Minibinder design against an Actinomycetes RidA family protein

Target RidA family protein: MFRNPPQIAAPLAAYSHQAEITGSVRWLVLSGQVGMTPAGELPDDPIEQFGLALENVTANLAAAGMRPEDLVKLTIYLVGEIDLPRRRKRLSAWLNDLRPCMTVMTVAGLATPDLRVEIEAIACAEDTPTIGSQQ

Starting 90-residue minibinder: SDILIISSKQGIVVNSDYYYLNVDFDESLSEEEKEKVTDKIIDFVEEVDDDDDEAIIEFLIKLGKKFDVSIFYESEEYELLVNKGNYILR

The two are predicted to dock like this:
């Protein structure tokens, strides 16, 4: 359950202040996803790296039978200057109507010098897969 | 078009090449009020020139006075935060 306590200034972007998880759930925790293609290619453009990292989060979710709607939190690490309007538009398009918990920060560097973006994610879903749900 | 509008039960995001707008709905807003705010934001995006700062600021402040919303608007030149009847321009 996502919540924005009224005692705190409202979020300035499409995120929520907190997520409370109760009951029997299965958790998925991702290593940070970098902007690399399945073939191991890393684009020079940090916006392309950002889009690929988001796609890799989607692929990890899918491998666990989950979707972006199951996201609890994203942590986004950025290196250097990245065009803010393009990054925001790419993220908004990927999130659609979702507002998970989120932290975005600029760091001095990632594991190798060419990495400009890394995205960590935590997700959860119901403990039992829904079989035959059509509606 | 270069403008992306995303509406949800929790708020509205507008992305353009020139500005970012986030509108957060207070929990007390009715579905009817959310629709009204959404329609006003769509009209604003279609009608207001993105370099007419006075019109933008006036619209967003009025929106926050009329509805229980929190607004963040950012361009290269300034940020505007609106919370109900209060605002900060920086």
């Amino acid at each position: 359950m996502f919540r924005n306590p009224p005692q705190i200034a409202a979020p300035l972007a499409a995120y929520s202040h907190q997520a409370e998880i109760t009951g029997s759930v299965r958790w998925l925790v991702l290593s940070g996803q970098v902007g690399m293609t399945p073939a191991g290619e890393l684009p020079d453009d940090p916006i392309e790296q950002f889009g690929l990292a988001l796609e890799n989060v989607t692929a990890n979710l899918a491998a666990a039978g989950m979707r972006p709607e199951d996201l609890v939190k994203l942590t986004i690490y950025l290196v250097g200057e990245i065009d803010l309007p393009r990054r925001r538009k790419r993220l908004s398009a990927w999130l659609n109507d979702l507002r998970p918990c989120m932290t975005v920060m600029t760091v001095a560097g990632l594991a190798t010098p060419d990495l400009r973006v890394e995205i960590e994610a935590i997700a959860c879903a119901e403990d039992t897969p829904t079989i035959g749900s059509q509606q | 078009s270069d403008i992306l509008i995303i509406s949800s039960k929790q708020g509205i995001v507008v992305n353009s090449d020139y500005y970012y707008l986030n509108v957060d709905f207070d929990e007390s807003l009715s579905e009817e009020e959310k629709e009204k705010v959404t329609d006003k934001i769509i009209d604003f995006v279609e009608e207001v020139d993105d370099d007419d700062d006075e019109a933008i600021i006036e619209f967003l402040i009025k929106l926050g006075k009329k509805f229980d919303v929190s607004i963040f608007y950012e361009s290269e030149e300034y940020e505007l935060l609106v919370n109900k009847g209060n605002y900060i321009l920086r």

The site comprised the target's loop around L12 and A13, its helix carrying R88, K89 and S92, and the following loop with N96, D97 and R99. The binder faced it with beta strands and their connecting loops. All structures and binding effects here are model predictions, and experiments might show otherwise.

Each mutant was built on the best design so far, initially the starting sequence, and compared with it. Substitutions always refer to the binder and were carried forward only where stated.

I6V, F72L and N83Q on the target: probable large impairment. V6 still lay against target N96, L72 still covered target L12, and Q83 only brushed that loop. Binder N22 lost its hydrogen bond to target R99, and binder S8 left target D97, but these modest changes hardly explained so large a drop.

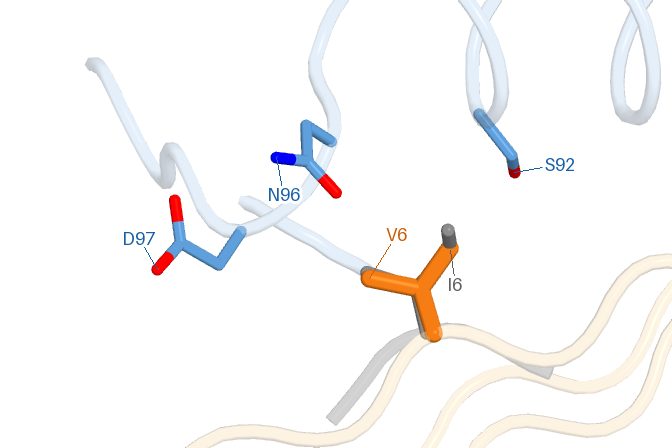
I6V near target S92, N96 and D97, with the old side chain gray, the new one orange and target residues blue. Dashes in these pictures mark polar contacts in a single prediction; the text counts only contacts that most of the models share.

As a result of N15A, E76N and N83Q, predicted affinity increased. A15 gave up a hydrogen bond to target S92 but stayed against K89. N76 settled on target P85, where glutamate had made no lasting contact, while Q83 stayed marginal. Removing a negative charge near target D83 may have helped, though no substitution was tested alone. This mutant became the best design so far.

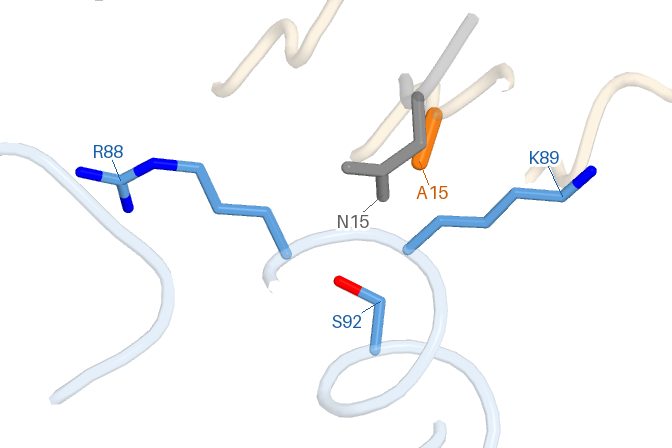
N15A beside target R88, K89 and S92.

My read on Q10W, S16D and E74Q was probably no real difference in affinity. W10 rested on target R99 as glutamine had, and position 16 remained peripheral. Q74 replaced the salt bridge to target R88 with a hydrogen bond and kept touching L84, suggesting that a neutral polar group of the same reach could serve.

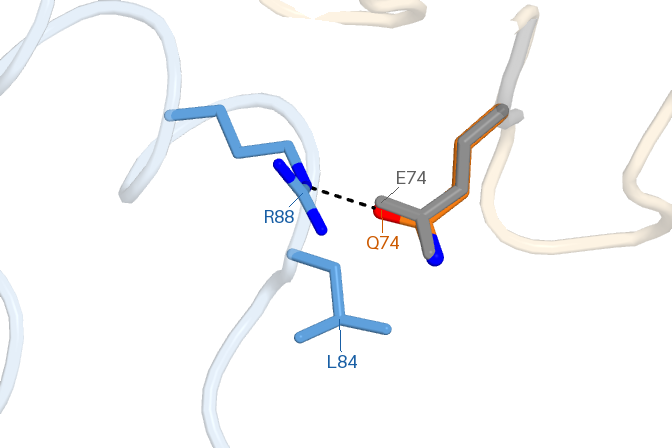
E74Q beside target L84 and R88.

Scoring S7A, A15V, Q83N and K84N suggested much poorer binding. V15 still met target K89, and the other three touched little or nothing. However, binder E74 lost its packing against target L84 and R88, and binder D17 left target R86. A branched side chain at 15 may have nudged the sheet off the helix.

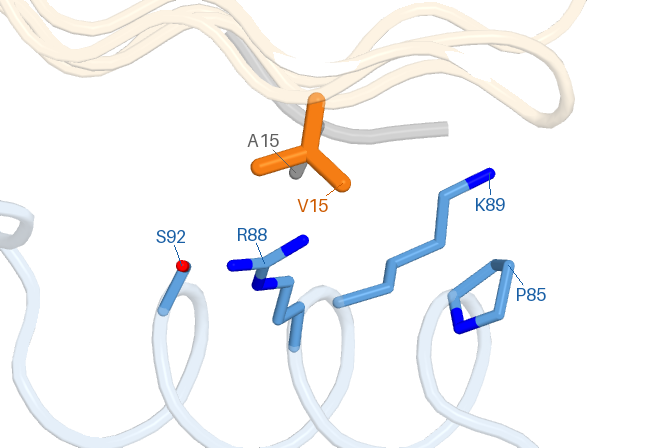
A15V near target P85, R88, K89 and S92.

D2S, L4M, Y20W and N76K on the target: probable impairment. S2 preserved the backbone hydrogen bond to target K89, M4 added contact with that lysine, and K76 formed a salt bridge with target D83. W20 hydrogen-bonded to target S92 instead of the A14 backbone, and binder N22 lost contact with target A13. The new interactions perhaps failed to make up for a looser fit at that loop.

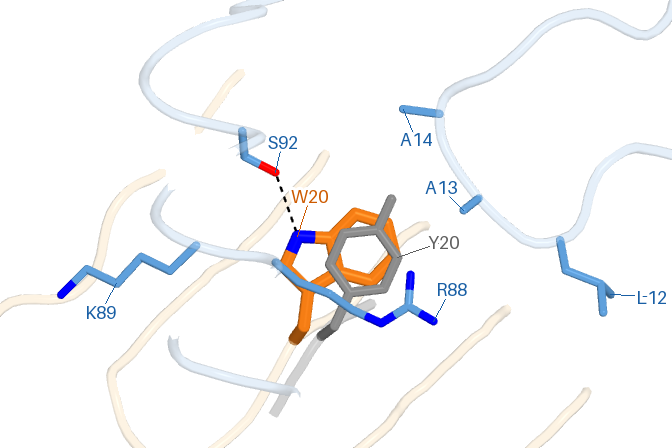
Y20W between the target's L12 to A14 loop and R88, K89 and S92.

With L4E, D17E, Y19G and D24E, predicted affinity decreased sharply. E4 left the patch that leucine had covered at target S92 and A93, and E17 lost the salt bridge to target K89. G19 touched nothing, while E24 kept its pairing with target R99. Extra negative charge or reach was apparently no substitute for a close fit on this basic helix.

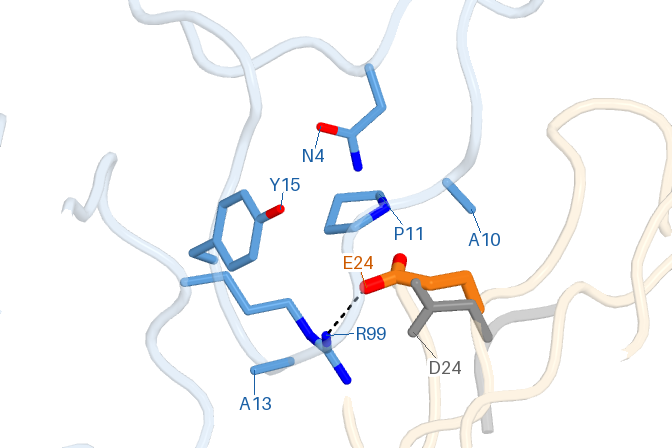
D24E near target A10, P11 and R99.

I read L4T, N76D and Q83S as probably a large loss in affinity. The shorter T4 no longer covered target S92 and A93, D76 scarcely reached target P85, and S83 made no lasting contact. Lost hydrophobic burial at 4 and an acid near target D83 were both plausible causes.

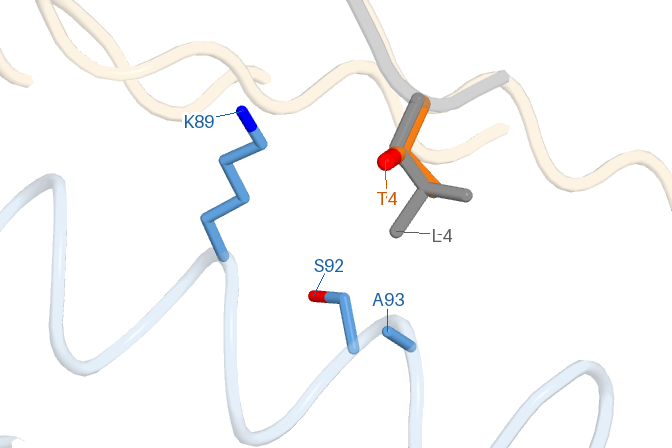
L4T beside target K89, S92 and A93.

Scoring Y18D, D24H and N76E pointed to poorer binding. Position 18 stayed at the fringe. H24 touched target A10 instead of forming a salt bridge with R99, and restoring glutamate at 76 removed the contact with target P85. This again fitted the idea that an acid was unwelcome at 76.

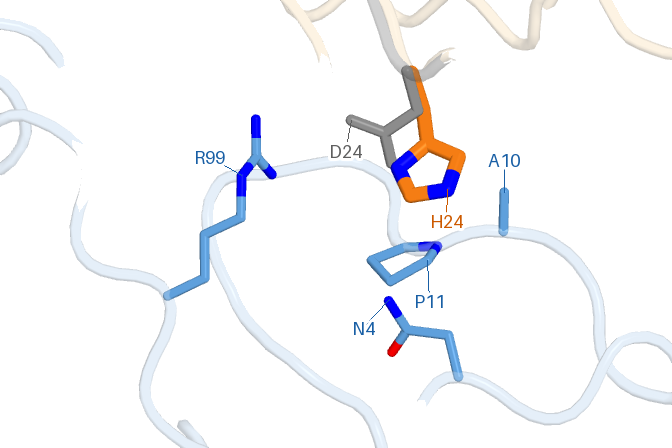
D24H near target A10, P11 and R99.

V13I, N22H and D24I on the target: probable wash. I13 made only glancing contacts, and I24 gave up the salt bridge to target R99. H22 retained a hydrogen bond to that arginine and added one to the target's L12 backbone. Either the histidine compensated or the salt bridge was worth little.

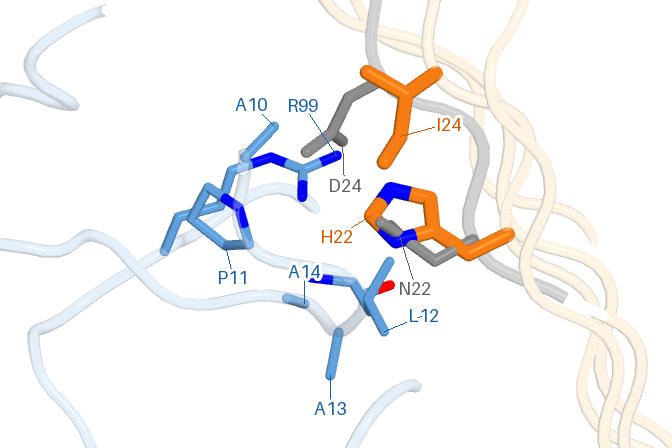
N22H and D24I beside the target's A10 to A14 loop and R99.

Following Q10L, S16G and L81F, predicted affinity decreased. L10 still lay on target R99, G16 remained peripheral, and F81 made fuller contact with target L12 than leucine had. Only the contact between binder D17 and target R86 disappeared. Glycine may have loosened the loop carrying D17, but the contacts gave no clear answer.

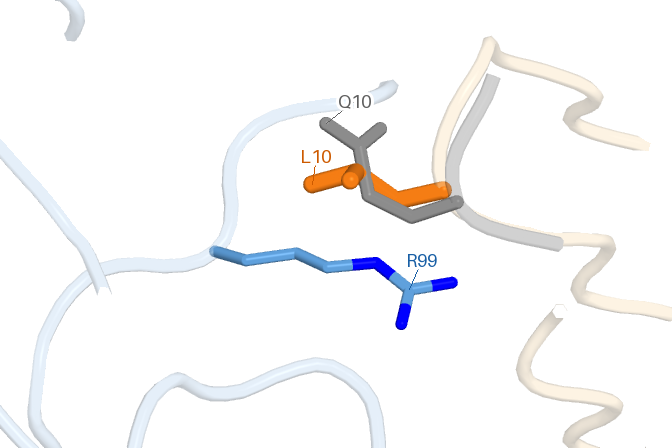
Q10L beside target R99.

My read on D24S, S70H and E74D was probably a large loss in affinity. No reliable bound arrangement emerged, so the new contacts were unknown. D24 and E74 had paired with target R99 and R88, while S70 had only grazed target A10. Removing one charge and shortening the other side chain could have weakened both pairings at once.

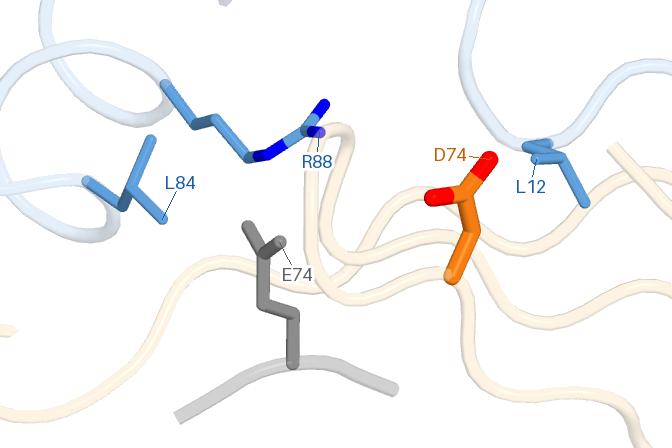
E74D laid onto the earlier design's pose, near target L12, L84 and R88.

Scoring S16F, Y20G, F72N and E74L suggested much poorer binding, and the binder could not be placed with confidence. S16 had contributed little, but Y20 and E74 had both engaged target R88, and F72 had covered target L12. Losing two aromatic rings and the arginine's polar partner probably stripped the center of the interface.

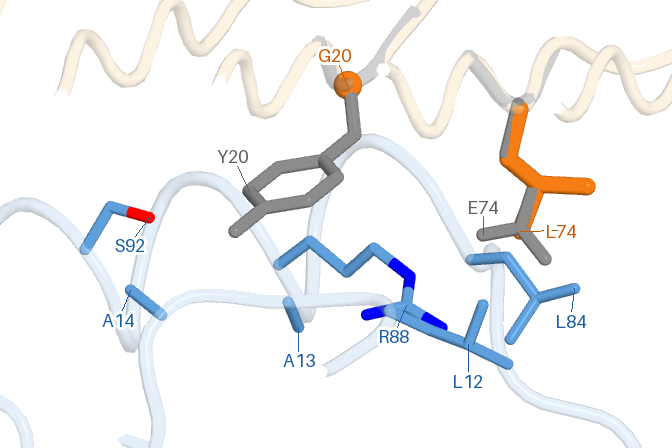
Y20G and E74L laid onto the earlier design's pose, near target L12, A13, A14, L84 and R88.

D2E, F72L, Y73F and L81I on the target: probable improvement. E2 kept the backbone hydrogen bond to target K89, and F73 stayed out of contact. L72 and I81 both pressed against target L12, which L81 had only skimmed. Binder N22 gained a hydrogen bond to the L12 backbone and binder N76 one to target D83, although binder Y20 let go of target A13 and A14. The two aliphatic side chains may have cradled the target's leucine better. F72L had also been in the first mutant, so its value could not be judged apart from its companions. All four were carried forward as the best design so far.

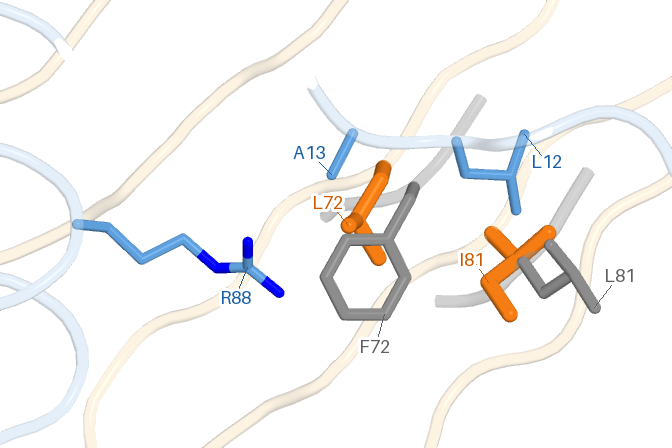
F72L and L81I near target L12, A13 and R88.

After I41V, E79Q and N86K, predicted affinity held. None of these positions made lasting contact with the target before or after, consistent with the lack of effect.

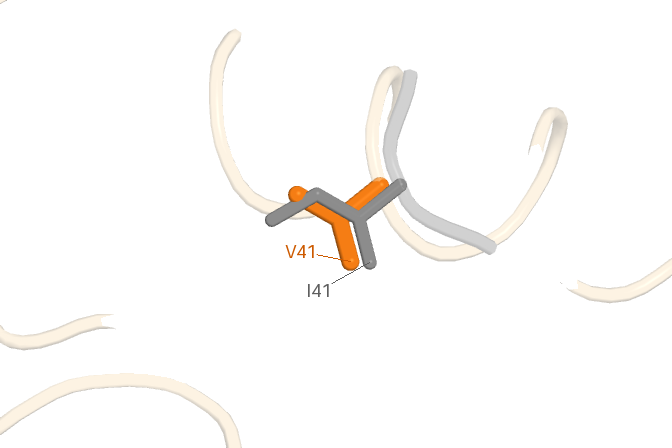
I41V, with no target residue close enough to be drawn.

I read I6H, Q10D and D24I as probably a loss in affinity. H6 gained a hydrogen bond to target D97 but left S92. D10 and I24 gave up a hydrogen bond and a salt bridge to target R99, and binder N22 lost its bond to it too. D24I had been tolerated earlier alongside H22, so the likelier problem was that R99 lost all these partners together.

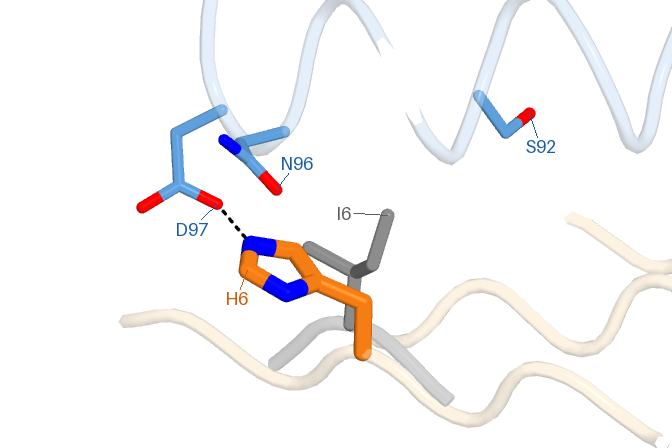
I6H beside target S92, N96 and D97.

Scoring Y19K, L72R, E74R and Q83M indicated much poorer binding, with no dependable model of the complex. Y19 and Q83 had been marginal, whereas L72 had covered target L12 and E74 had paired with target R88. Arginines there would be expected to disrupt a hydrophobic contact and turn attraction into repulsion.

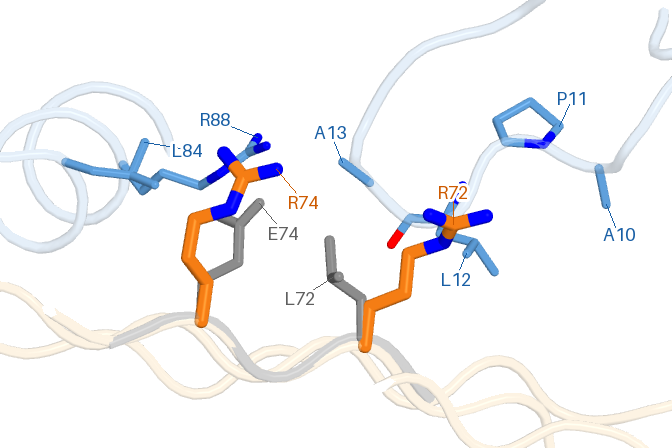
E74R and L72R laid onto the earlier design's pose, near target L12, L84 and R88.

I6V, S16T and E79Q on the target: probable wash. V6 lost target S92 but kept N96 and D97, while T16 and Q79 remained at or beyond the edge. Binder N22 again lost its hydrogen bond to target R99, so neither that loss nor I6V seemed enough to explain the first mutant's drop.

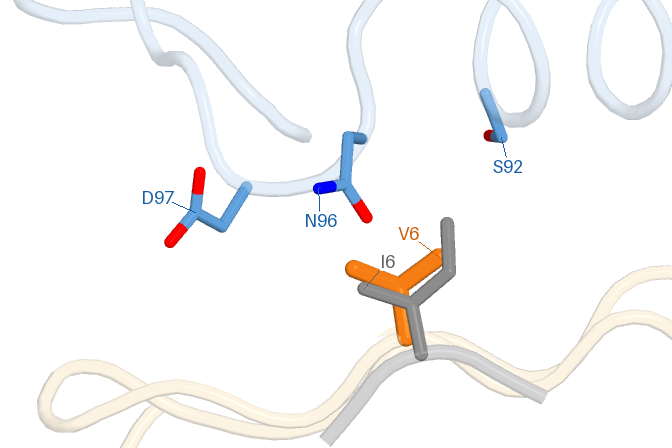
I6V near target S92, N96 and D97.

As a result of I6S, S8R and A15W, predicted affinity fell steeply, and the binding arrangement became uncertain. I6 had spanned target S92, N96 and D97, S8 had grazed D97, and A15 had sat against target K89. Serine probably offered too little surface at 6, and tryptophan too much bulk at 15.

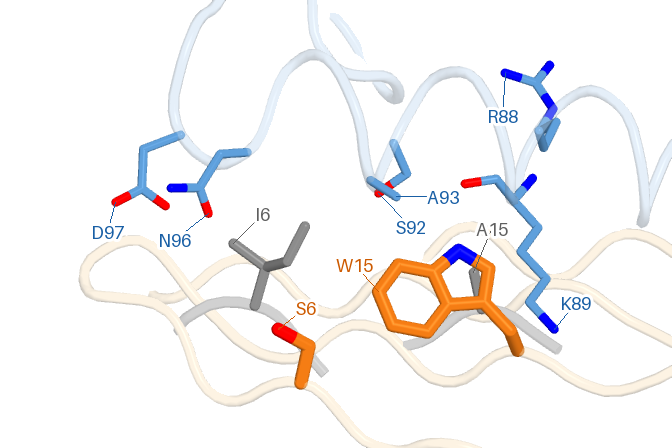
A15W and I6S near target R88, K89, S92, A93, N96 and D97.

My read on S16T, T38A, D68P and E79Q was probably no real difference in affinity. T16, like serine, only brushed target P85 and K89, and the other three positions stayed clear of the interface.

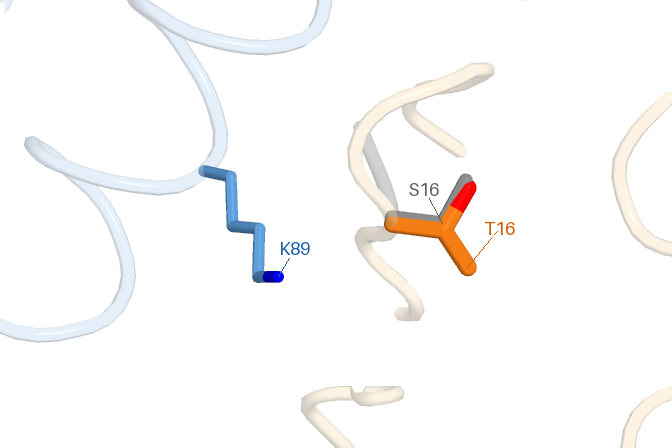
S16T near target K89.

The best design overall combined N15A, E76N and N83Q with D2E, F72L, Y73F and L81I. It was predicted to bind far better than the starting design, with a confidently modelled interface.

Final sequence: SEILIISSKQGIVVASDYYYLNVDFDESLSEEEKEKVTDKIIDFVEEVDDDDDEAIIEFLIKLGKKFDVSILFESNEYELIVQKGNYILR

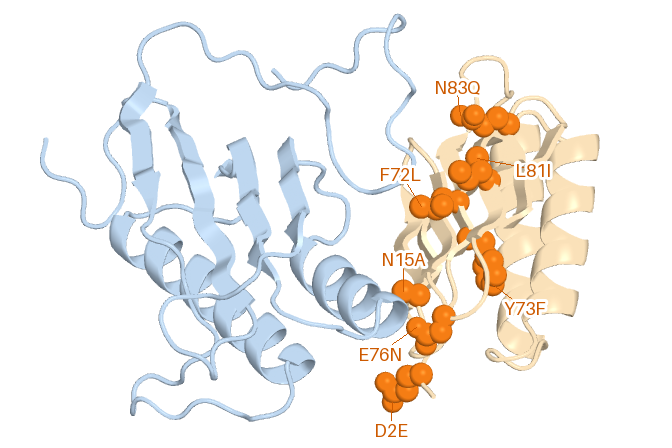
The final complex, with the target pale blue, the binder pale orange and side chains that differ from the start as orange spheres.

Because substitutions always came in groups, preferences at single positions remained inferences. The predictions favored hydrophobic cover for target L12 from binder L72 and I81, leucine at 4 over target S92 and A93, and isoleucine or valine at 6 against target N96 and D97. Along the target's helix they favored a small alanine at 15, aspartate at 17 for K89, and tyrosine at 20 with glutamate or glutamine at 74 for R88. Neutral asparagine at 76 suited target D83 and P85. Target R99 appeared to need polar partners among binder positions 10, 22 and 24, though not all three.

The predictions argued against acids at 76, short or charged residues at 4, bulk or branching at 15, arginines at 72 and 74, and leaving target R88 or R99 without polar partners.